Tuning a minibinder against a bacterial SnoaL-like protein

The target is a bacterial SnoaL-like domain-containing protein, and the sequence used here may be a single domain of it. Its binding site combines one face of a helix, a largely hydrophobic patch of strands, and loops bearing acidic side chains.

Target sequence: MSLENCAHRLALQDLLATYAAAVDERDRERYSHCFTDDVEVVGFGDQTHFGRSNWVEYVWTALGNYDSTQHLLGSQLATIDGKRASARTDVQALHVLAGSEEKFTLWATYLSDMILTEHGWKICRHELVVRASQSH

Starting minibinder, 91 residues: SNNDPRLRREAERLLRRAKRELKRLMKKFGVNPVLPEAGALMVALAKIGQAIRDGIDFRKSIRLAKKVLRDLDKFEKELERRRRERERRRR

Predicted starting complex, target first:
Amino acid sequence: MSLENCAHRLALQDLLATYAAAVDERDRERYSHCFTDDVEVVGFGDQTHFGRSNWVEYVWTALGNYDSTQHLLGSQLATIDGKRASARTDVQALHVLAGSEEKFTLWATYLSDMILTEHGWKICRHELVVRASQSH
Amino acid sequence: SNNDPRLRREAERLLRRAKRELKRLMKKFGVNPVLPEAGALMVALAKIGQAIRDGIDFRKSIRLAKKVLRDLDKFEKELERRRRERERRRR
């Protein structure tokens, strides 16, 4: 593995960490910058979400249901092929329901495709694979 | 109203029914709890539960629980529509 390839692997980890932190901190602009303009998102229901604006609006609507969240990420497995990459990142996401003390936790995996742009790596396809959820 | 044990029992019954329906619907369609529609229904049910525990306006809790049951019916119809649309695209 080349030194350049190691740097890309770290950048891909930072990209997913930024995704998680931006959501938990409710930083919409920082979250938006994780994606390409034409991002495709699946696994959040039976519909495909096309485009960064549509996806971010969908996420922010969903976040309105929670007083707080914590997206704890697991180790990433990634492959890099030139200016393209794919990553598998586990997530455990705590959600505190708005206006109550009720919570649920989601265990899932993100399957993400990325492309290297002049502004760094960006997610161009993102898939949620749910493993389990539990209410508390 | 707030002291009426019959109204409290009715509100609790409707809340339990709505919770069961949401769980059934999520299982039937493989719906993730993070979906905005499912999350909103969960929040509504949580708020009704809190109001019942606090003894606040059981008649309002009954009305809200009935509204959630109607919203669950609408959501089920929408999920069925999405499923049929997805199946047509595969064929």

At the outset, binder loop residues N32 to L35 lie across the target's strands and its G43 to G45 loop. The binder's second helix sets P36 against target Y58 and A62, and M42 and V43 against target L97. From the third helix, R82 and R86 reach target Q47 and D46, respectively.

All structures and effects described here are predictions from a model, untested by experiment. Each mutant is made from, and compared with, the working design, meaning the best design so far. Mutations always refer to the binder.

1. The R83N mutant, set against the starting design, is predicted to be an equivalent binder. R83, in the third helix, only grazes target D46, and asparagine makes no lasting contact. Binder R82 also slips off target Q47, at no evident cost. The mutation is not kept.

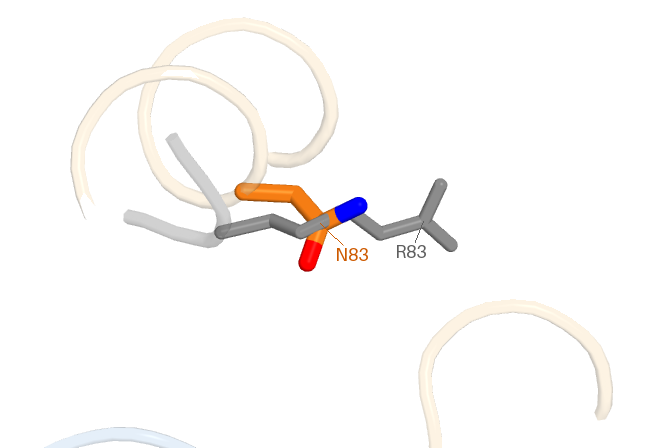
The R83N site, with the old side chain gray and the new one orange; target residues, blue in close-ups, are too distant to appear here. The close-ups each come from a single predicted structure, whose polar contacts are dashed; some don't hold up in repeat predictions, and the text doesn't count them.

2. With A46E, the binder is expected to bind about as before. This second-helix position rests against target E102 with either side chain. Glutamate brings like charges together and binder M42 loses target F104, but a new hydrogen bond from binder Q50 to the backbone of target G99 may compensate. Alanine stays.

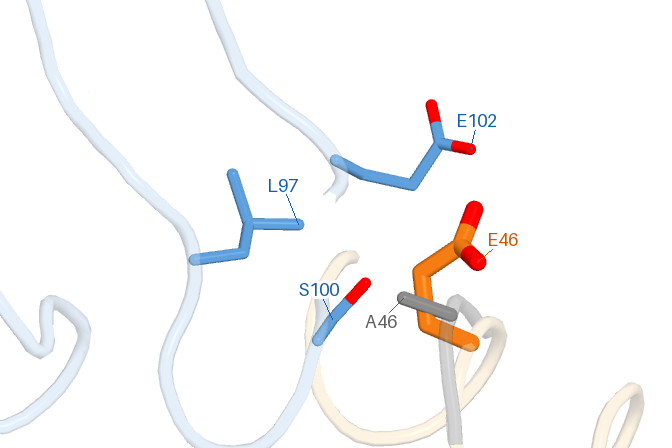
A46E beside target L97, S100 and E102.

3. If the binder carries N32E+P33M+G39Y+M42A, it is predicted to bind far less strongly. Originally, N32 hydrogen-bonds to the backbone of target G43, P33 and M42 meet target F104, and G39 lies near target N65 and Y66. The mutant cannot be placed reliably on the target. Lost hydrophobic contact or crowding by tyrosine could contribute, but neither is isolated. The set is discarded.

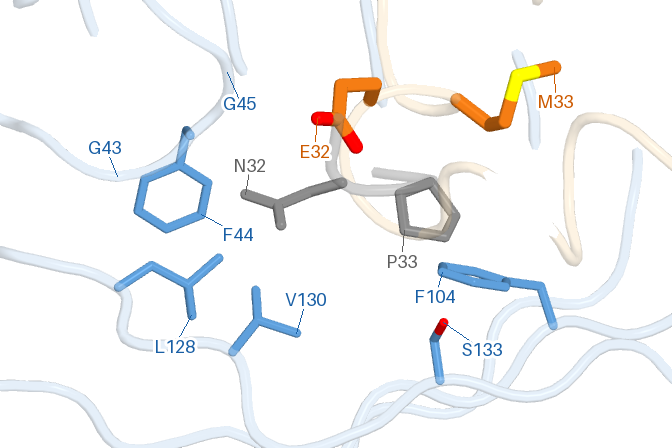
N32E and P33M, with target residues including G43, F104 and V130.

4. K28D+A40D+A46I+L64A greatly weakens the modelled interaction and is dropped. In the second helix, A40 brushes target N65 and A46 touches target E102, while K28 and L64 have no stable target partner. No dependable binding arrangement emerges, so contacts cannot identify the cause, although aspartate generally suits helices poorly.

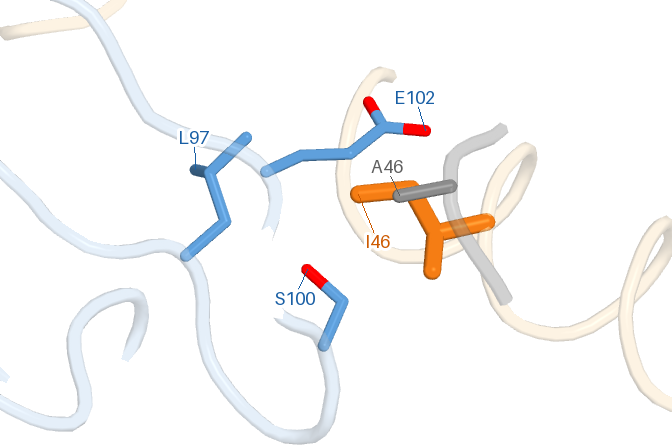
A46I beside target L97, S100 and E102.

5. For R86Y, the predicted effect on binding is favorable. The third helix gives up its salt bridge to target D46, and the tyrosine finds no steady partner. Nearby, binder R82 gains a hydrogen bond to target Q47, so the benefit may be indirect. R86Y enters the working design.

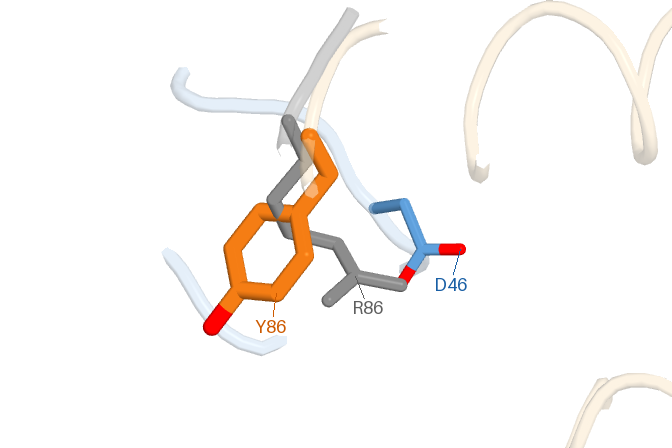
R86Y with target D46.

6. The A40F mutant, compared with the working design, is a weaker binder in the model. Alanine barely reaches target N65, whereas the mutant makes a backbone hydrogen bond to it. That gain does not explain the decline; perhaps the bulky ring is awkward to accommodate. A40 is retained.

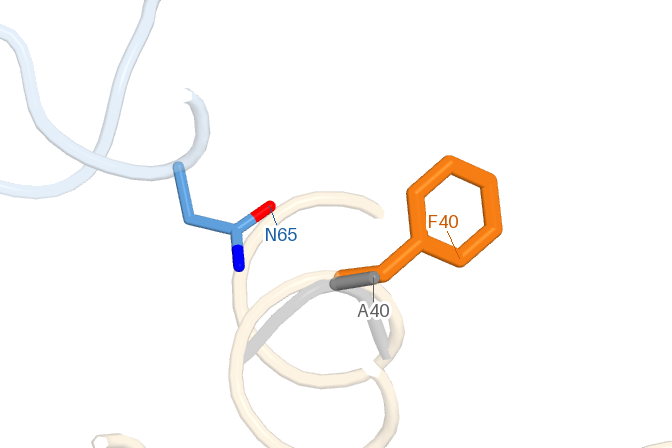
A40F with target N65.

7. Carrying R82Y, the binder is predicted to bind less readily. Tyrosine preserves the hydrogen bond to target Q47 but loses arginine's close packing against it, suggesting that a flexible chain fits this loop better than a rigid ring. R82 stays.

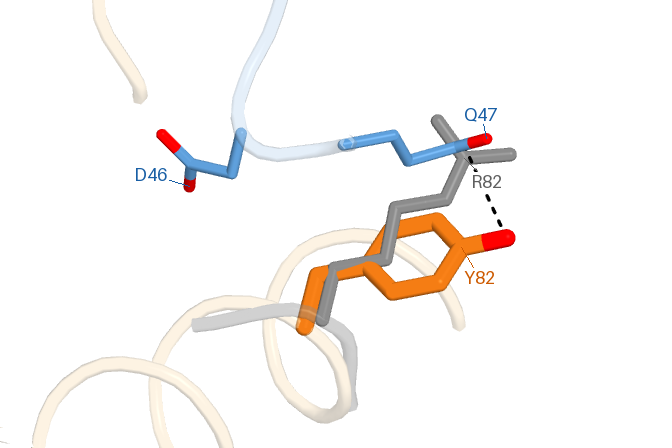
R82Y near target D46 and Q47.

8. Given M42H+K47N+R82L+R83Q, the binder is expected to bind much less strongly. Methionine covers target L97 and F104, while the more polar histidine only skims L97. Position 47 remains in glancing contact with target A98 and G99, and positions 82 and 83 lose touch with target Q47 and D46. Loosening two regions together plausibly explains the decline, and nothing is kept.

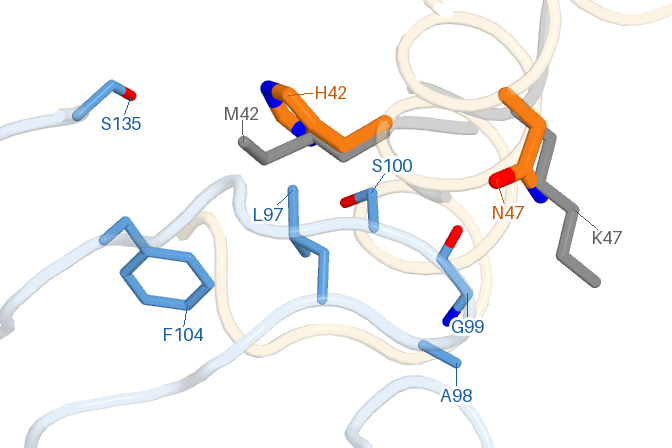
M42H and K47N, with target residues including L97, A98, G99 and F104.

9. The point about V31S is that it strengthens the predicted interaction. Neither side chain at this loop position holds a steady target contact, but binder P33 now reaches target S133 and binder A40 gains a backbone hydrogen bond to target N65. The smaller, unbranched serine may let the loop settle differently. V31S is carried forward.

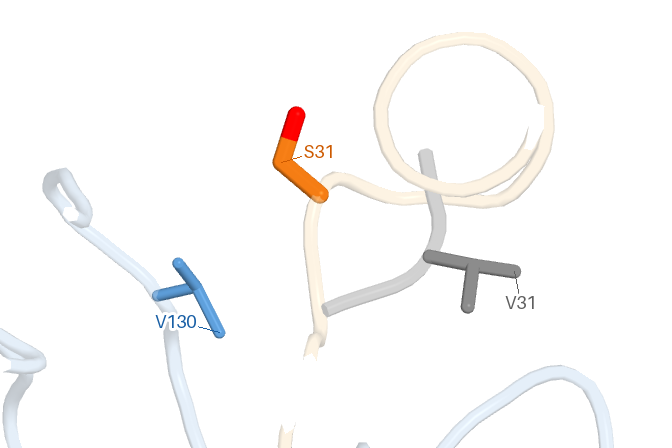
V31S near target V130.

10. For K23E+G30R+P33L+L35S, the computed verdict is strongly favorable. R30 lies against target V130 and hydrogen-bonds to its backbone, contacts that glycine lacks. L33 keeps target S133 but leaves F104, and S35 trades target F44 for faint contact with the target helix. Position 23 stays out of contact. Binder S31 now nestles against target G45, forming hydrogen bonds that include a backbone-to-backbone link, while binder N32 and R82 release target V130 and Q47. The loop appears to be reseated, though no single mutation can be credited. All four join the working design.

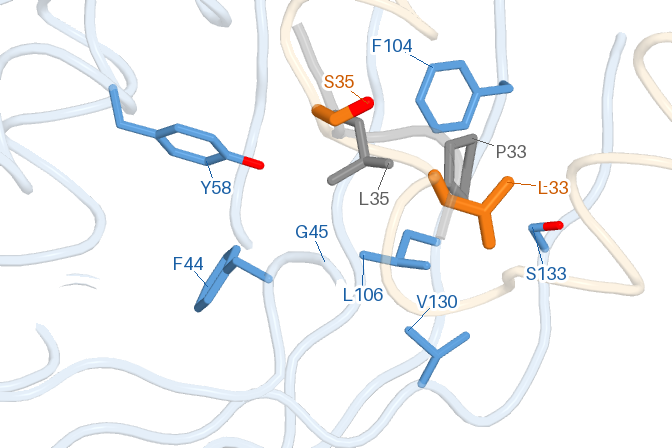
P33L and L35S, with target residues including F44, Y58, F104 and S133.

11. The Y86R reversion is modelled as an equivalent binder. In the working design, Y86 has come to rest on target D46 and Q47. Arginine restores its salt bridge to D46, but binder R83 loses its own, so one ion pair seems simply to replace another. Y86 stays, although its earlier advantage is not evident in this background.

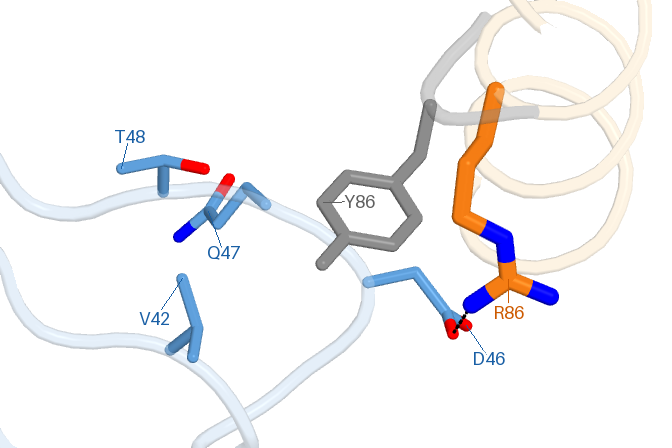
Y86R with target V42, D46, Q47 and T48.

12. With K28E, predicted binding remains about as before. Neither lysine nor glutamate at this first-helix position engages the target, which probably explains why reversing the charge matters so little. The working design is unchanged.

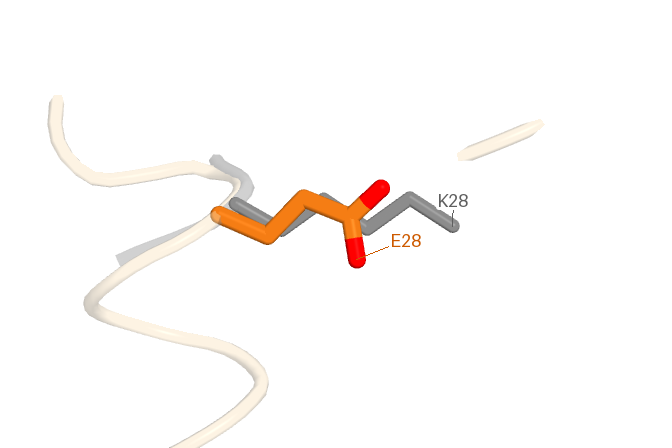
The K28E site, with no target residue near enough to be drawn.

13. If R30F+L33A+V34A+R89K is introduced, the binder is predicted to bind less strongly. F30 still touches target V130 but lacks the hydrogen bond, and A33 shifts from target S133 to F104. Valine at 34 fits against target F44 and F104, whereas alanine makes only marginal contacts. Position 89 has no target partner either way. Shrinking V34 is a plausible cause, though it is not isolated and binder S31 also rearranges. The set is rejected.

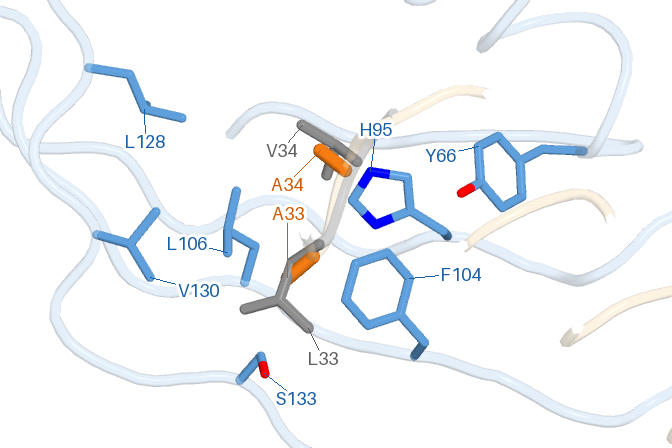
L33A and V34A, with target residues including F104, L106 and S133.

14. R30M leaves the modelled interaction essentially alone. Methionine gives up the hydrogen bond to the backbone of target V130 but lies along both V130 and A132. Binder L33 moves to target F104, and binder R53 loses a salt bridge to target E102. These polar contacts appear dispensable here, but with no gain, R30 stays.

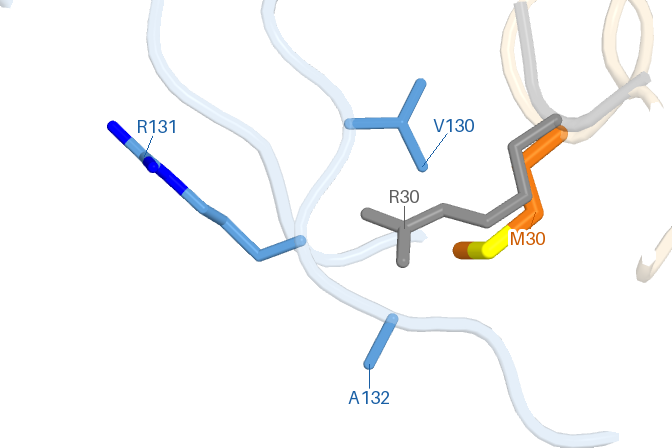
R30M beside target V130, R131 and A132.

15. For R30P+M42R+I56K+V68A, the predicted effect is neutral. Proline scarcely reaches target V130, and positions 56 and 68 remain out of contact. R42 preserves methionine's contacts with target L97 and F104 and adds a hydrogen bond to target Y66. Its long aliphatic stem may stand in for methionine in a way that histidine does not. The set is not adopted.

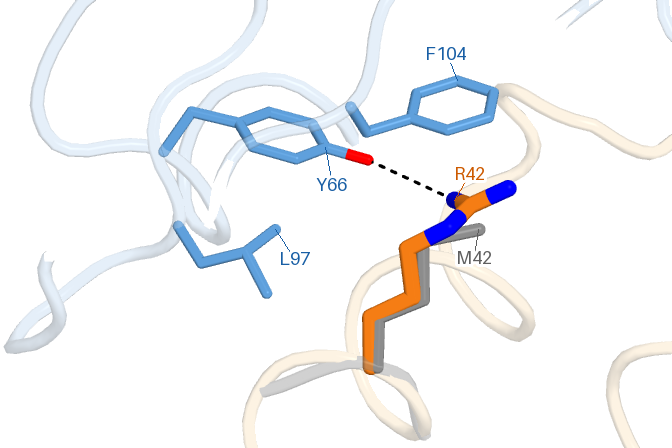
M42R with target Y66, L97 and F104.

16. The P36R mutant is a weaker binder than the working design in the prediction. Arginine keeps proline's contacts with target Y58, T61, A62 and N65 and adds a backbone hydrogen bond to Y58. However, binder R30 leaves target V130, and binder S31 loses its backbone pairing with target G45. Proline, at the start of the second helix, may help hold the preceding loop in shape. It is retained.

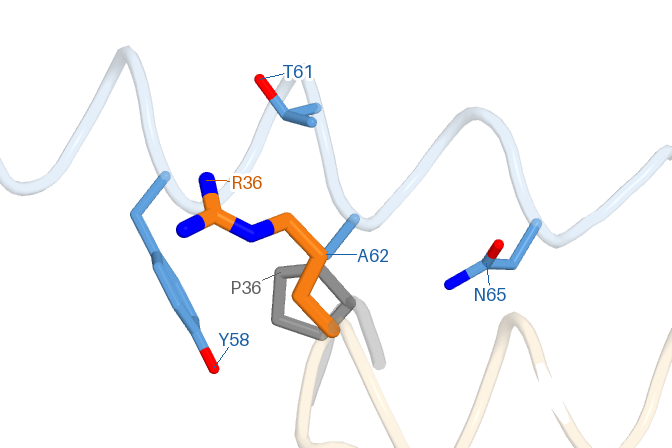
P36R against target Y58, T61, A62 and N65.

17. Bearing R30F+S31Q+N32T+P36I, the binder is expected to bind far less readily. F30 touches target V130 and R131 without arginine's hydrogen bond, Q31 adds bonds to the target backbone at G43, L128 and V130, and T32 stays peripheral. I36 keeps proline's partners. Elsewhere, binder V34, A40 and R53 lose their links to target F104, N65 and E102, respectively. Proline's removal is a reasonable suspect, given P36R, but is not isolated. The set is dropped.

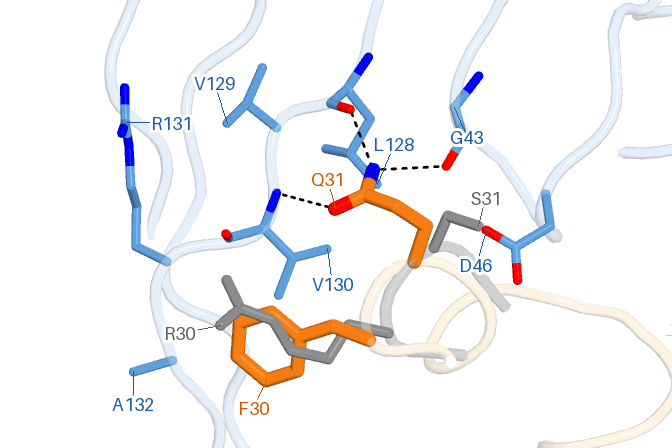
R30F and S31Q, with target residues including G43, L128, V130 and R131.

18. With R30P alone, the binder is predicted to bind about as strongly. The hydrogen bond and most contact with target V130 disappear, while binder S31 and N32 gain hydrogen bonds to target D46. Together with R30M, this suggests that arginine is not essential here. The working design is unchanged.

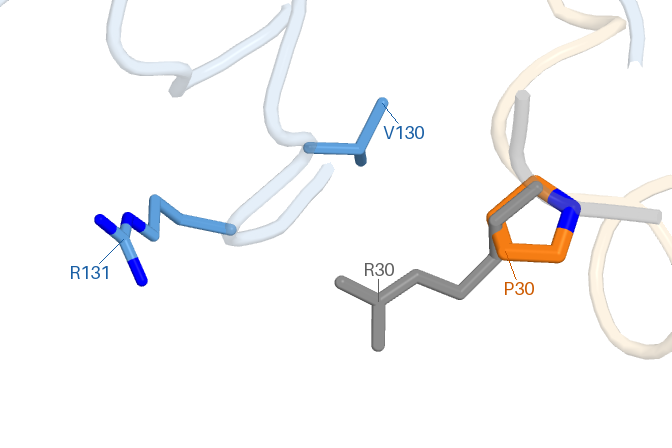
R30P beside target V130 and R131.

19. P36E sharply weakens the predicted interaction and is not kept. Glutamate retains target T61, A62 and N65 but loses Y58, and binder S31 and R53 lose a hydrogen bond to target G45 and the salt bridge to target E102, respectively. Since both charges fare poorly at position 36, proline's rigid, nonpolar ring is probably what matters.

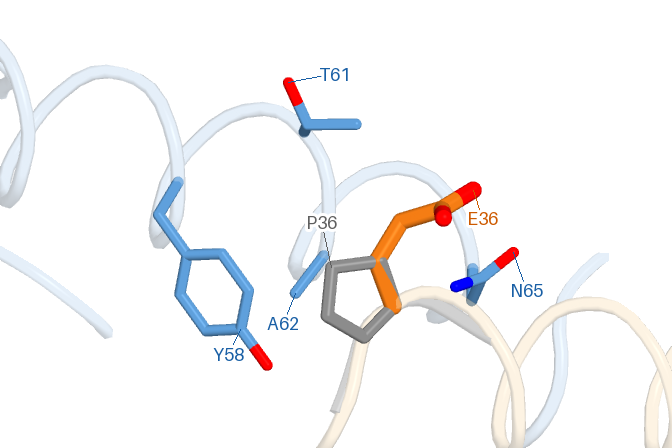
P36E against target Y58, T61, A62 and N65.

The best design overall is mutant 10, which carries K23E+G30R+V31S+P33L+L35S+R86Y. Its interface is modelled with confidence, and it is predicted to bind far better than the starting design.

Final sequence: SNNDPRLRREAERLLRRAKRELERLMKKFRSNLVSPEAGALMVALAKIGQAIRDGIDFRKSIRLAKKVLRDLDKFEKELERRRREYERRRR

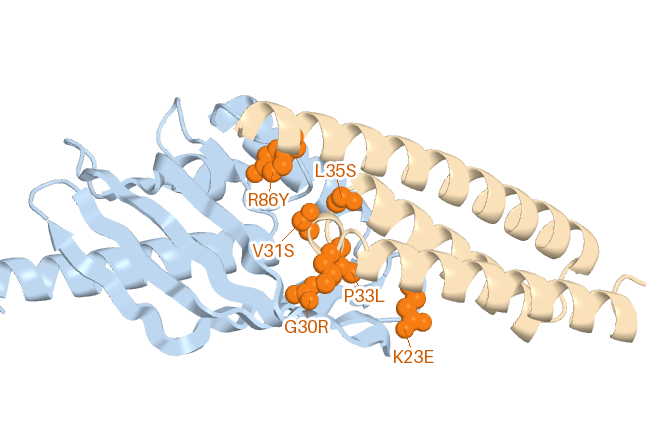
The final complex, with the target pale blue, the binder pale orange and side chains that differ from the start as orange spheres.

Against this target, the predictions favor a binder loop that lies close along the target backbone, followed by a helix that covers the hydrophobic patch. In the loop, they favor a small serine at 31, paired with target G45, and probably a hydrophobic side chain larger than alanine at 34, against target F44 and F104. The clearest preference is proline at 36, facing target Y58, T61 and A62. Further along the binder, alanine is preferred to phenylalanine at 40, and 42 appears to need a long chain spanning target L97 and F104. V43 also meets target L97 but is never varied.

The edges are more forgiving. Binder position 30 accepts arginine, methionine or proline, and 86 accepts tyrosine or arginine in the final background, with an arginine at either 83 or 86 pairing with target D46. The predictions argue against replacing P36, putting an aromatic ring at 40 or 82 and, less certainly, shortening 34 or 42. Extra hydrogen bonds alone are a poor guide, since several mutants gain them and still lose predicted affinity.